Scientist: The target is YjhB, an ADP-ribose pyrophosphatase of the NUDIX family from Actinomycetota, or possibly one domain of it.

Target sequence: MSSLGTPDPHPGWLSEEDLTHVRHRLPLLYVEAIPVRQADDGSVTEVGLLLRADAGGSFKRTIVSGRVLYAETVRAALLRHLEKDLGPMAFPRLPASPAPFTVAEYFPLPGMGRFSDERQHAVSLVFVVPVAGRCDPRQDALELTWLSPEEAVSPTVTAELEGGRGALIRSAMAHVGALD

Starting minibinder, 93 residues: SDDEKILELMKKLLEIIEDVLENVDLDEDIRKKIEDKREKIKIIIELYEEDPNEVAYLNFRDIMYFVYILLVNSGINTEPIEELQEEVDELDD

Folding the sequences together gives this model.
Amino acid sequence: MSSLGTPDPHPGWLSEEDLTHVRHRLPLLYVEAIPVRQADDGSVTEVGLLLRADAGGSFKRTIVSGRVLYAETVRAALLRHLEKDLGPMAFPRLPASPAPFTVAEYFPLPGMGRFSDERQHAVSLVFVVPVAGRCDPRQDALELTWLSPEEAVSPTVTAELEGGRGALIRSAMAHVGALD
Amino acid sequence: SDDEKILELMKKLLEIIEDVLENVDLDEDIRKKIEDKREKIKIIIELYEEDPNEVAYLNFRDIMYFVYILLVNSGINTEPIEELQEEVDELDD
């Protein structure tokens, strides 16, 4: 063992070339998190959506999302992506064995399903995650916006959400009882 | 009580983290990750002192596991963190 400590990323990390190869051959496992804020009585008062600028100056709205790596638990993947996107001072309120509220299947070709992602076929475990603490994204070109449940399901916002994720936000808000 | 014991274990984790930061020559990237965990556990300790709760406890365990894996991958002595893990496992029984 080297005394210099050359820690790798998670051992299941793929190079860009390997990831491209895998994306053409296998469905990939994702976790997605819809961060929420709660009032003292537990009711959901805010939904956290991400805004990411692409290289062309366009903005795309999305949620916390990322791959589960080989030999990584779902809980560990959720925590890693929540920290990546919300910053290190976010405090997710995840139980020991978190359960998704739904599964979303993303397809690279139009018309294959409700959700789309041109890069890949992905199967996503989707969670609503109450998050306390200071959520302060550290990535350039990534911003977090807190919206009321009504704003988050509005036609304007849901139309901006990539890949059909507007339907996920509506489903999440219904699931937590934040809508009629 | 269990709450007092859990708080003691949280403070032991902070001591382990601070010892690593002080005494181990860490790559900049790794040092930054551990410094973030130091700050997070400090906040968790304050929150737990005010309101013991399961979510704070689970966040403490997540930090403990993260630090353990980082130390293993860095070839740093893991005995103090393993001893802490054993004490935590006894509470879960």

Where does it sit?

Colleague: Its second and third helices lie against a target loop running from Pro88 to Ala96, and against a neighbouring helix bearing Arg75, Leu79 and Glu83. Every structure and binding effect here is a computer prediction, with nothing measured.

Scientist: Each trial is compared with the parent, the best design so far. What happens with K40Y, N59T and D62G together?

Colleague: The variant underperforms in silico and has no reliable pose. In the parent, binder Lys40 hydrogen-bonds to the backbone of target Ala90 and rests on Phe91. Binder Asn59 bonds to the target's Pro92 backbone, while binder Asp62 forms a salt bridge with target Arg75 and touches Leu79. With all three replaced, the blame can't be divided.

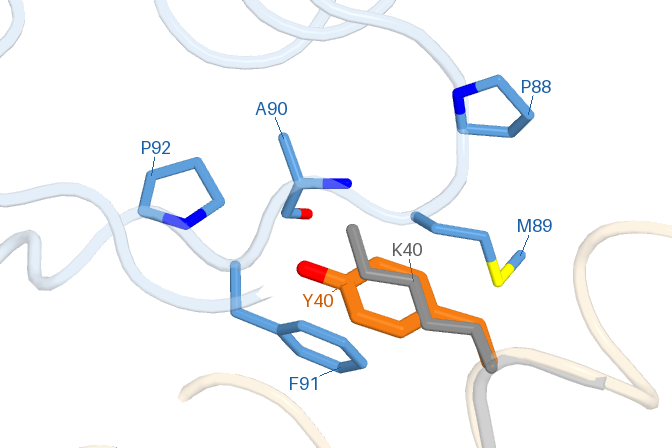
K40Y near target Pro88 to Pro92, with the variant laid onto the parent's pose, the old side chain gray, the new one orange and target residues blue. Dashes in these pictures mark polar contacts in a single prediction; the text goes by what most predictions agree on, which may be fewer bonds.

Scientist: And K40T alone?

Colleague: It is predicted to bind more weakly, again without a trustworthy pose. Threonine is short and branched, so it may not reach the target backbone and Phe91 as lysine does. The starting design remains the parent.

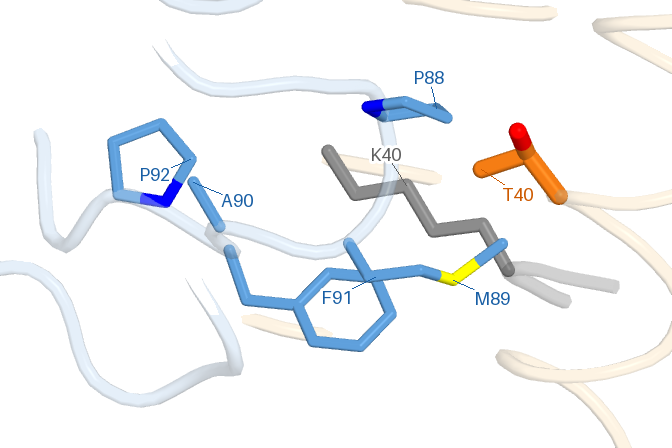
K40T beside target Pro88 to Pro92.

Scientist: What about N59W, in the third helix?

Colleague: That comes out far ahead in the prediction and becomes the parent. Tryptophan keeps asparagine's hydrogen bond to the backbone of target Pro92 and adds contact with Phe91. Its indole offers both an NH donor and a broad nonpolar face, which probably suits a loop that exposes backbone next to an aromatic ring.

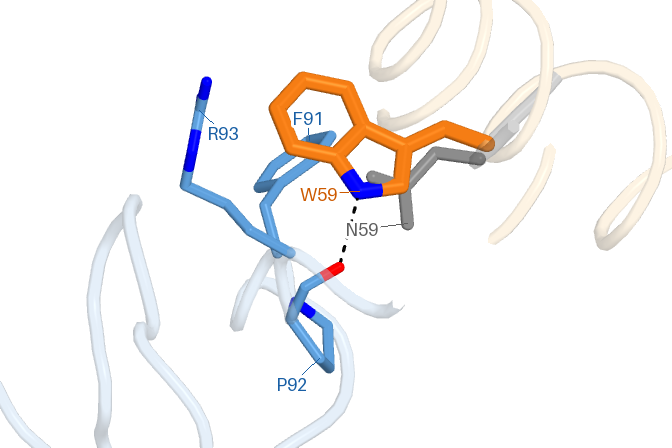
N59W with target Phe91, Pro92 and Arg93.

Scientist: Next is V55Q, a turn earlier in that helix.

Colleague: It is predicted to be beneficial, and it carries forward. Valine and glutamine both lie against target Arg93, so the contacts don't explain the gain, although the pose shifts. A longer, polar side chain may be a better neighbour for arginine.

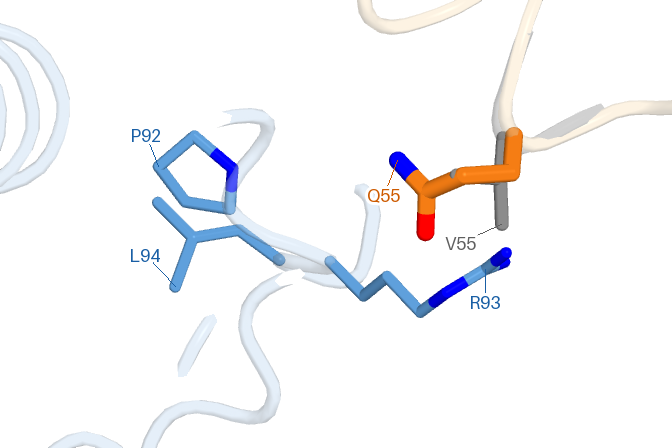
V55Q with target Pro92, Arg93 and Leu94.

Scientist: How does W59V fare?

Colleague: It is predicted to bind much more weakly, so tryptophan stays. Valine still touches target Phe91, but it is much smaller and its side chain cannot hydrogen-bond to Pro92. Elsewhere, binder Asn73 gains contact with target Pro11, and binder Glu39 loses Met89. Asparagine supplies the bond and valine some packing, but tryptophan supplies both, which may be why it outperforms each in silico.

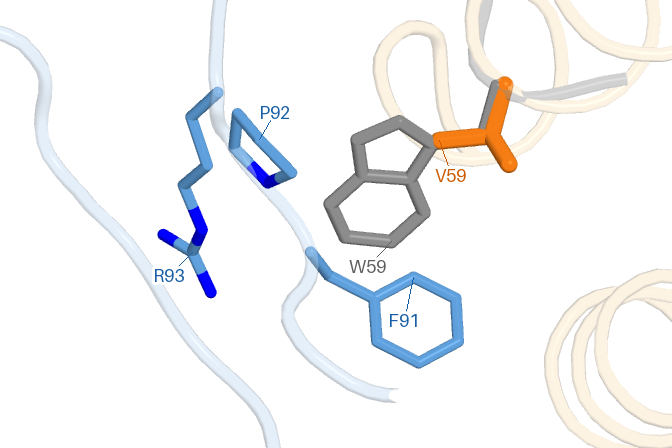
W59V with target Phe91, Pro92 and Arg93.

Scientist: What do K37M, K40E and Q55I do together?

Colleague: They fall far behind in the prediction, and no dependable pose emerges. In the parent, binder Lys37 pairs with target Glu83, and binder Gln55 rests on Arg93. Binder Lys40 now bonds to the backbone of target Pro88 and Ala90 and lies against Met89 and Phe91. Methionine cannot form a salt bridge, and glutamate cannot donate hydrogen bonds to backbone carbonyls. Either could matter, as could the isoleucine.

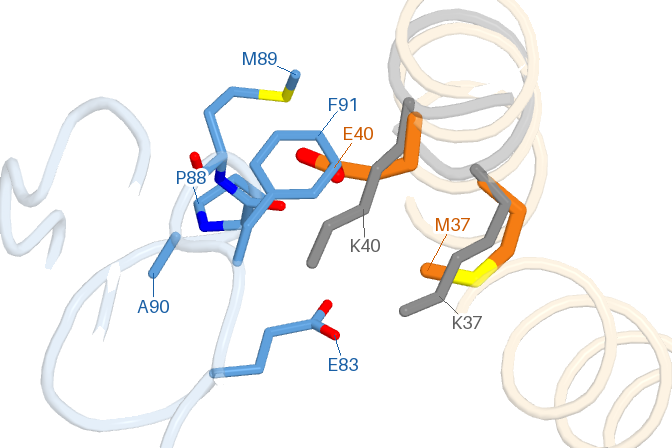
K40E and K37M near target Glu83 and Pro88 to Phe91, with the variant laid onto the parent's pose.

Scientist: And D36V, K37H and K40D, all in the second helix?

Colleague: That set is predicted to be strongly deleterious, with the pose again uncertain. The parent's Asp36 touches target Pro88 and pairs with Arg138, though it also sits near the like-charged Glu83. Valine removes that charge, histidine is mostly neutral, and aspartate puts an acid at binder position 40. Both this trial and the previous one swap two lysines for a neutral residue and an acid near target Glu83. That suggests a charge mismatch, without isolating it. Neither set is kept.

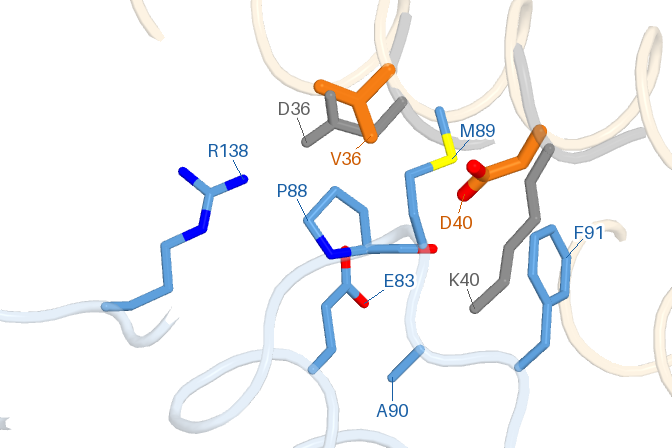
K40D and D36V with target Glu83, Pro88 to Phe91, and Arg138.

Scientist: What about K32R, L58M and Y65W?

Colleague: The variant underperforms in silico and is dropped. Binder position 32 stays positive beside target Arg138, and Met58 covers target Pro95 and Ala96 as leucine does. Binder Tyr65 only grazes target Thr73 and Ala76, and tryptophan grazes just Ala76. Such small differences don't explain the result.

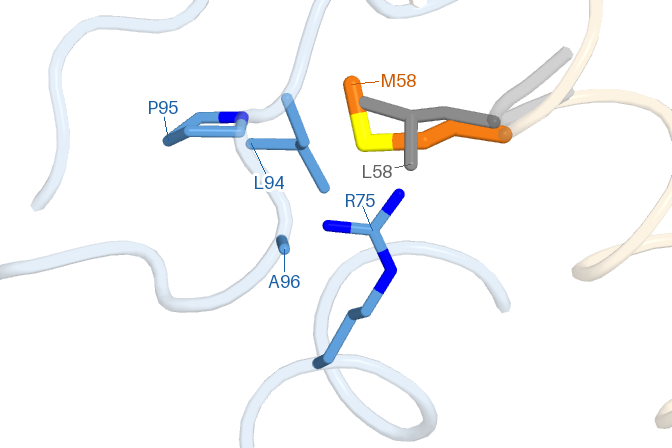
L58M with target Arg75, Leu94, Pro95 and Ala96.

Scientist: How do D36N, K40Q and V72K turn out?

Colleague: This design is predicted to bind more tightly, and all three changes pass into the new parent. Binder Asn36 stays on target Pro88, giving up the salt bridge to Arg138 but also the repulsion from Glu83. Binder Gln40 keeps the Pro88 backbone bond and Phe91 contact, loses Ala90 and Met89, and gains a hydrogen bond to Glu83. Binder position 72 has no lasting target contact either way.

Elsewhere, binder Trp59 now reaches target Ala132, binder Lys32 no longer sits near Arg138, and binder Glu39 leaves Met89. Neutral amides may fit well between an acid and an exposed backbone, but this trial alone can't assign credit.

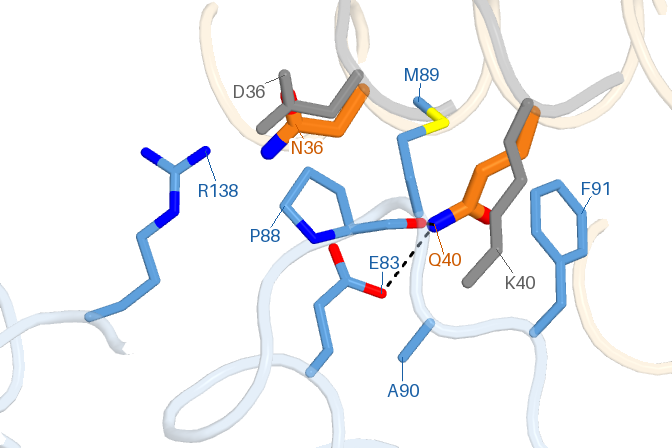
K40Q and D36N with target Glu83, Pro88 to Phe91, and Arg138.

Scientist: What does D27T do?

Colleague: It is predicted to be neutral. This binder loop position makes no stable contact with the target as either residue, and the parent keeps aspartate.

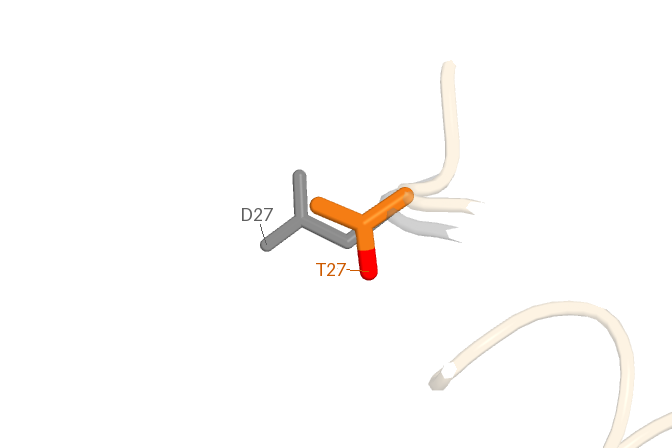
D27T, with no target residue close enough to be drawn.

Scientist: And Q40K, which restores the original residue?

Colleague: It comes out behind in the prediction. Lysine regains target Ala90 and Met89 but loses the hydrogen bond to Glu83, and binder Trp59 loses Ala132. This isolates position 40: with the parent's other changes present, glutamine is favored and stays. Its amide can link Glu83 and the Pro88 backbone, which may seat the binder better.

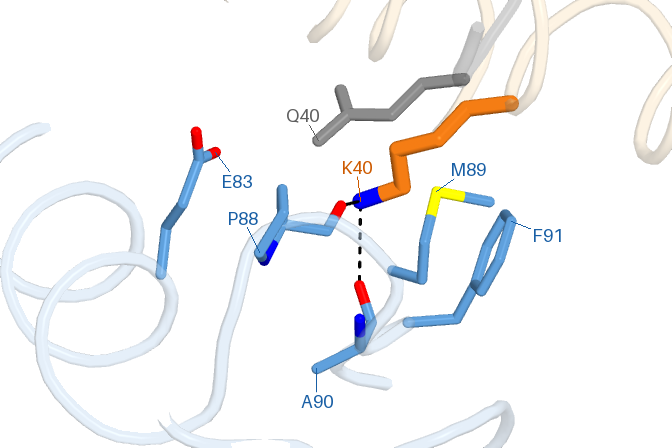
Q40K with target Glu83 and Pro88 to Phe91.

Scientist: What if Q40K comes with K42Q and D93N?

Colleague: That is also predicted to bind more weakly. Binder Lys40 again lies along the target loop without bonding to Glu83, and binder Trp59 loses Ala132, though binder Glu39 regains Met89. Binder positions 42 and 93 make no persistent target contact before or after. Q40K is the likely cause, since it underperforms in silico by itself. The parent stands.

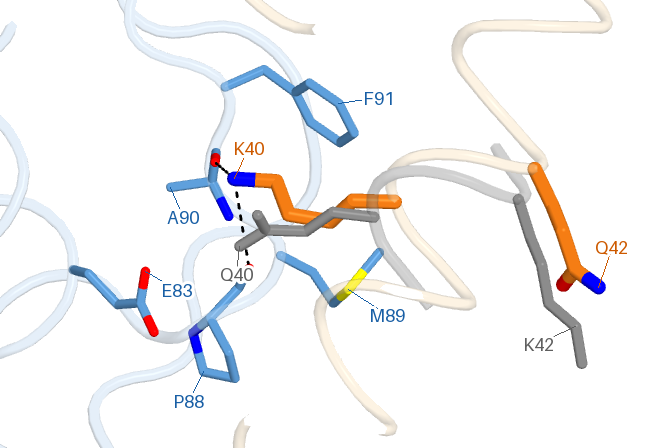
Q40K and K42Q, with target Glu83 and Pro88 to Phe91.

Scientist: How about D51K?

Colleague: The prediction is essentially unchanged, and it isn't adopted. Even reversing the charge matters little here, presumably because neither side chain in this binder loop engages the target steadily.

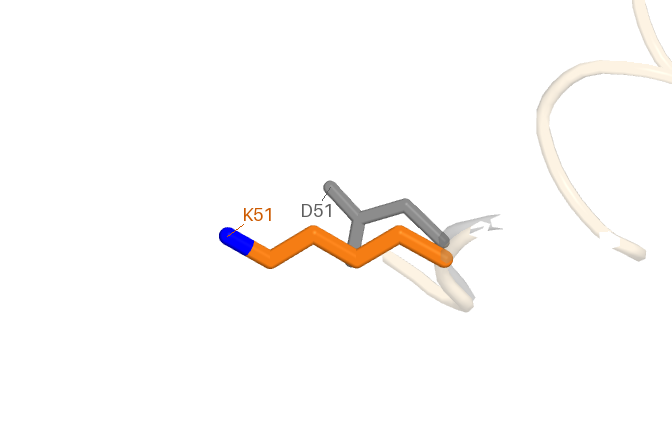
D51K, with no target residue near enough to be shown.

Scientist: And Q40Y?

Colleague: It is predicted to be deleterious, so glutamine remains. Tyrosine still lies against target Phe91, but the hydrogen bonds to Glu83 and the Pro88 backbone both disappear. Aromatic contact apparently can't replace them at this position.

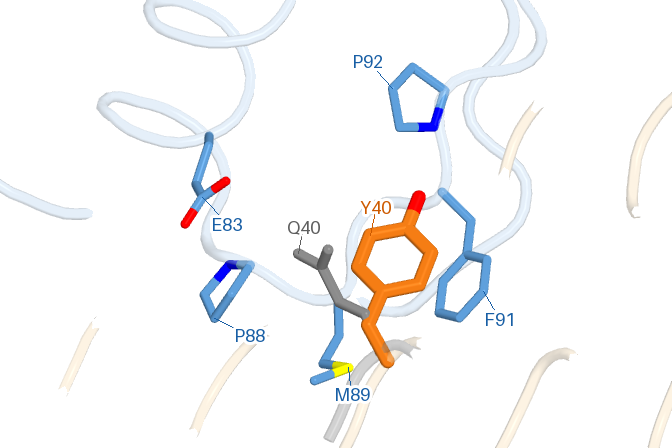
Q40Y with target Glu83, Pro88, Met89, Phe91 and Pro92.

Scientist: What about N73Y, in the third helix?

Colleague: It comes out about level in the prediction. Binder Asn73 touches target Pro9 and His10, and tyrosine adds Pro11. The extra contact brings no clear predicted benefit, so asparagine stays.

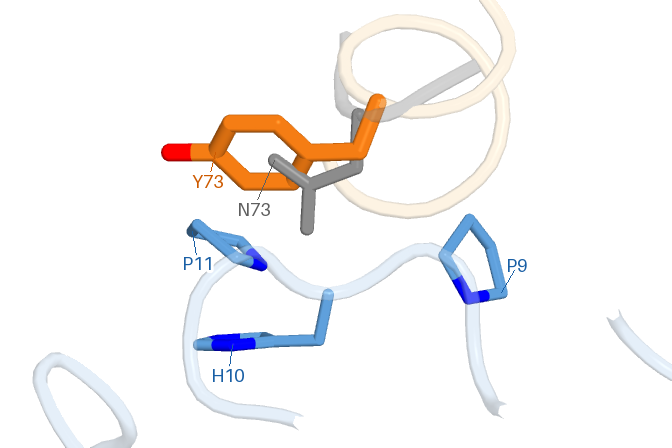
N73Y with target Pro9, His10 and Pro11.

Scientist: Which design is best overall?

Colleague: The one carrying D36N, K40Q, V55Q, N59W and V72K. It far outperforms the start in silico, and its interface is modelled with confidence.

Final sequence: SDDEKILELMKKLLEIIEDVLENVDLDEDIRKKIENKREQIKIIIELYEEDPNEQAYLWFRDIMYFVYILLKNSGINTEPIEELQEEVDELDD

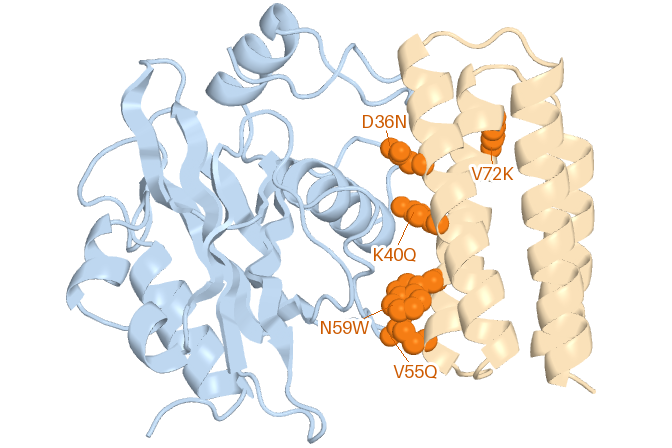
The whole final complex, with the target pale blue, the binder pale orange and side chains that differ from the start as orange spheres.

Scientist: So what does this target want from a binder?

Colleague: The predictions favor surrounding target Phe91 while hydrogen-bonding to the loop backbone on either side. At binder position 59 they prefer tryptophan, which covers Phe91 and bonds to Pro92. At 40 they prefer glutamine, which links Glu83 and Pro88, and at 55 they prefer glutamine to valine beside Arg93.

The best design also has binder Ile43 and Ile44 on Phe91, Leu58 on Pro95 and Ala96, and Asn36 on Pro88. Binder Lys37 and Asp62 form salt bridges with target Glu83 and Arg75. None of these is tested alone, so their individual importance is less certain.

The predictions argue against valine at binder position 59 and against threonine, tyrosine or a return to lysine at 40. More tentatively, they disfavor an acid at 40 combined with loss of Lys37. The changes tried at binder positions 27, 51 and 73 offer little predicted gain.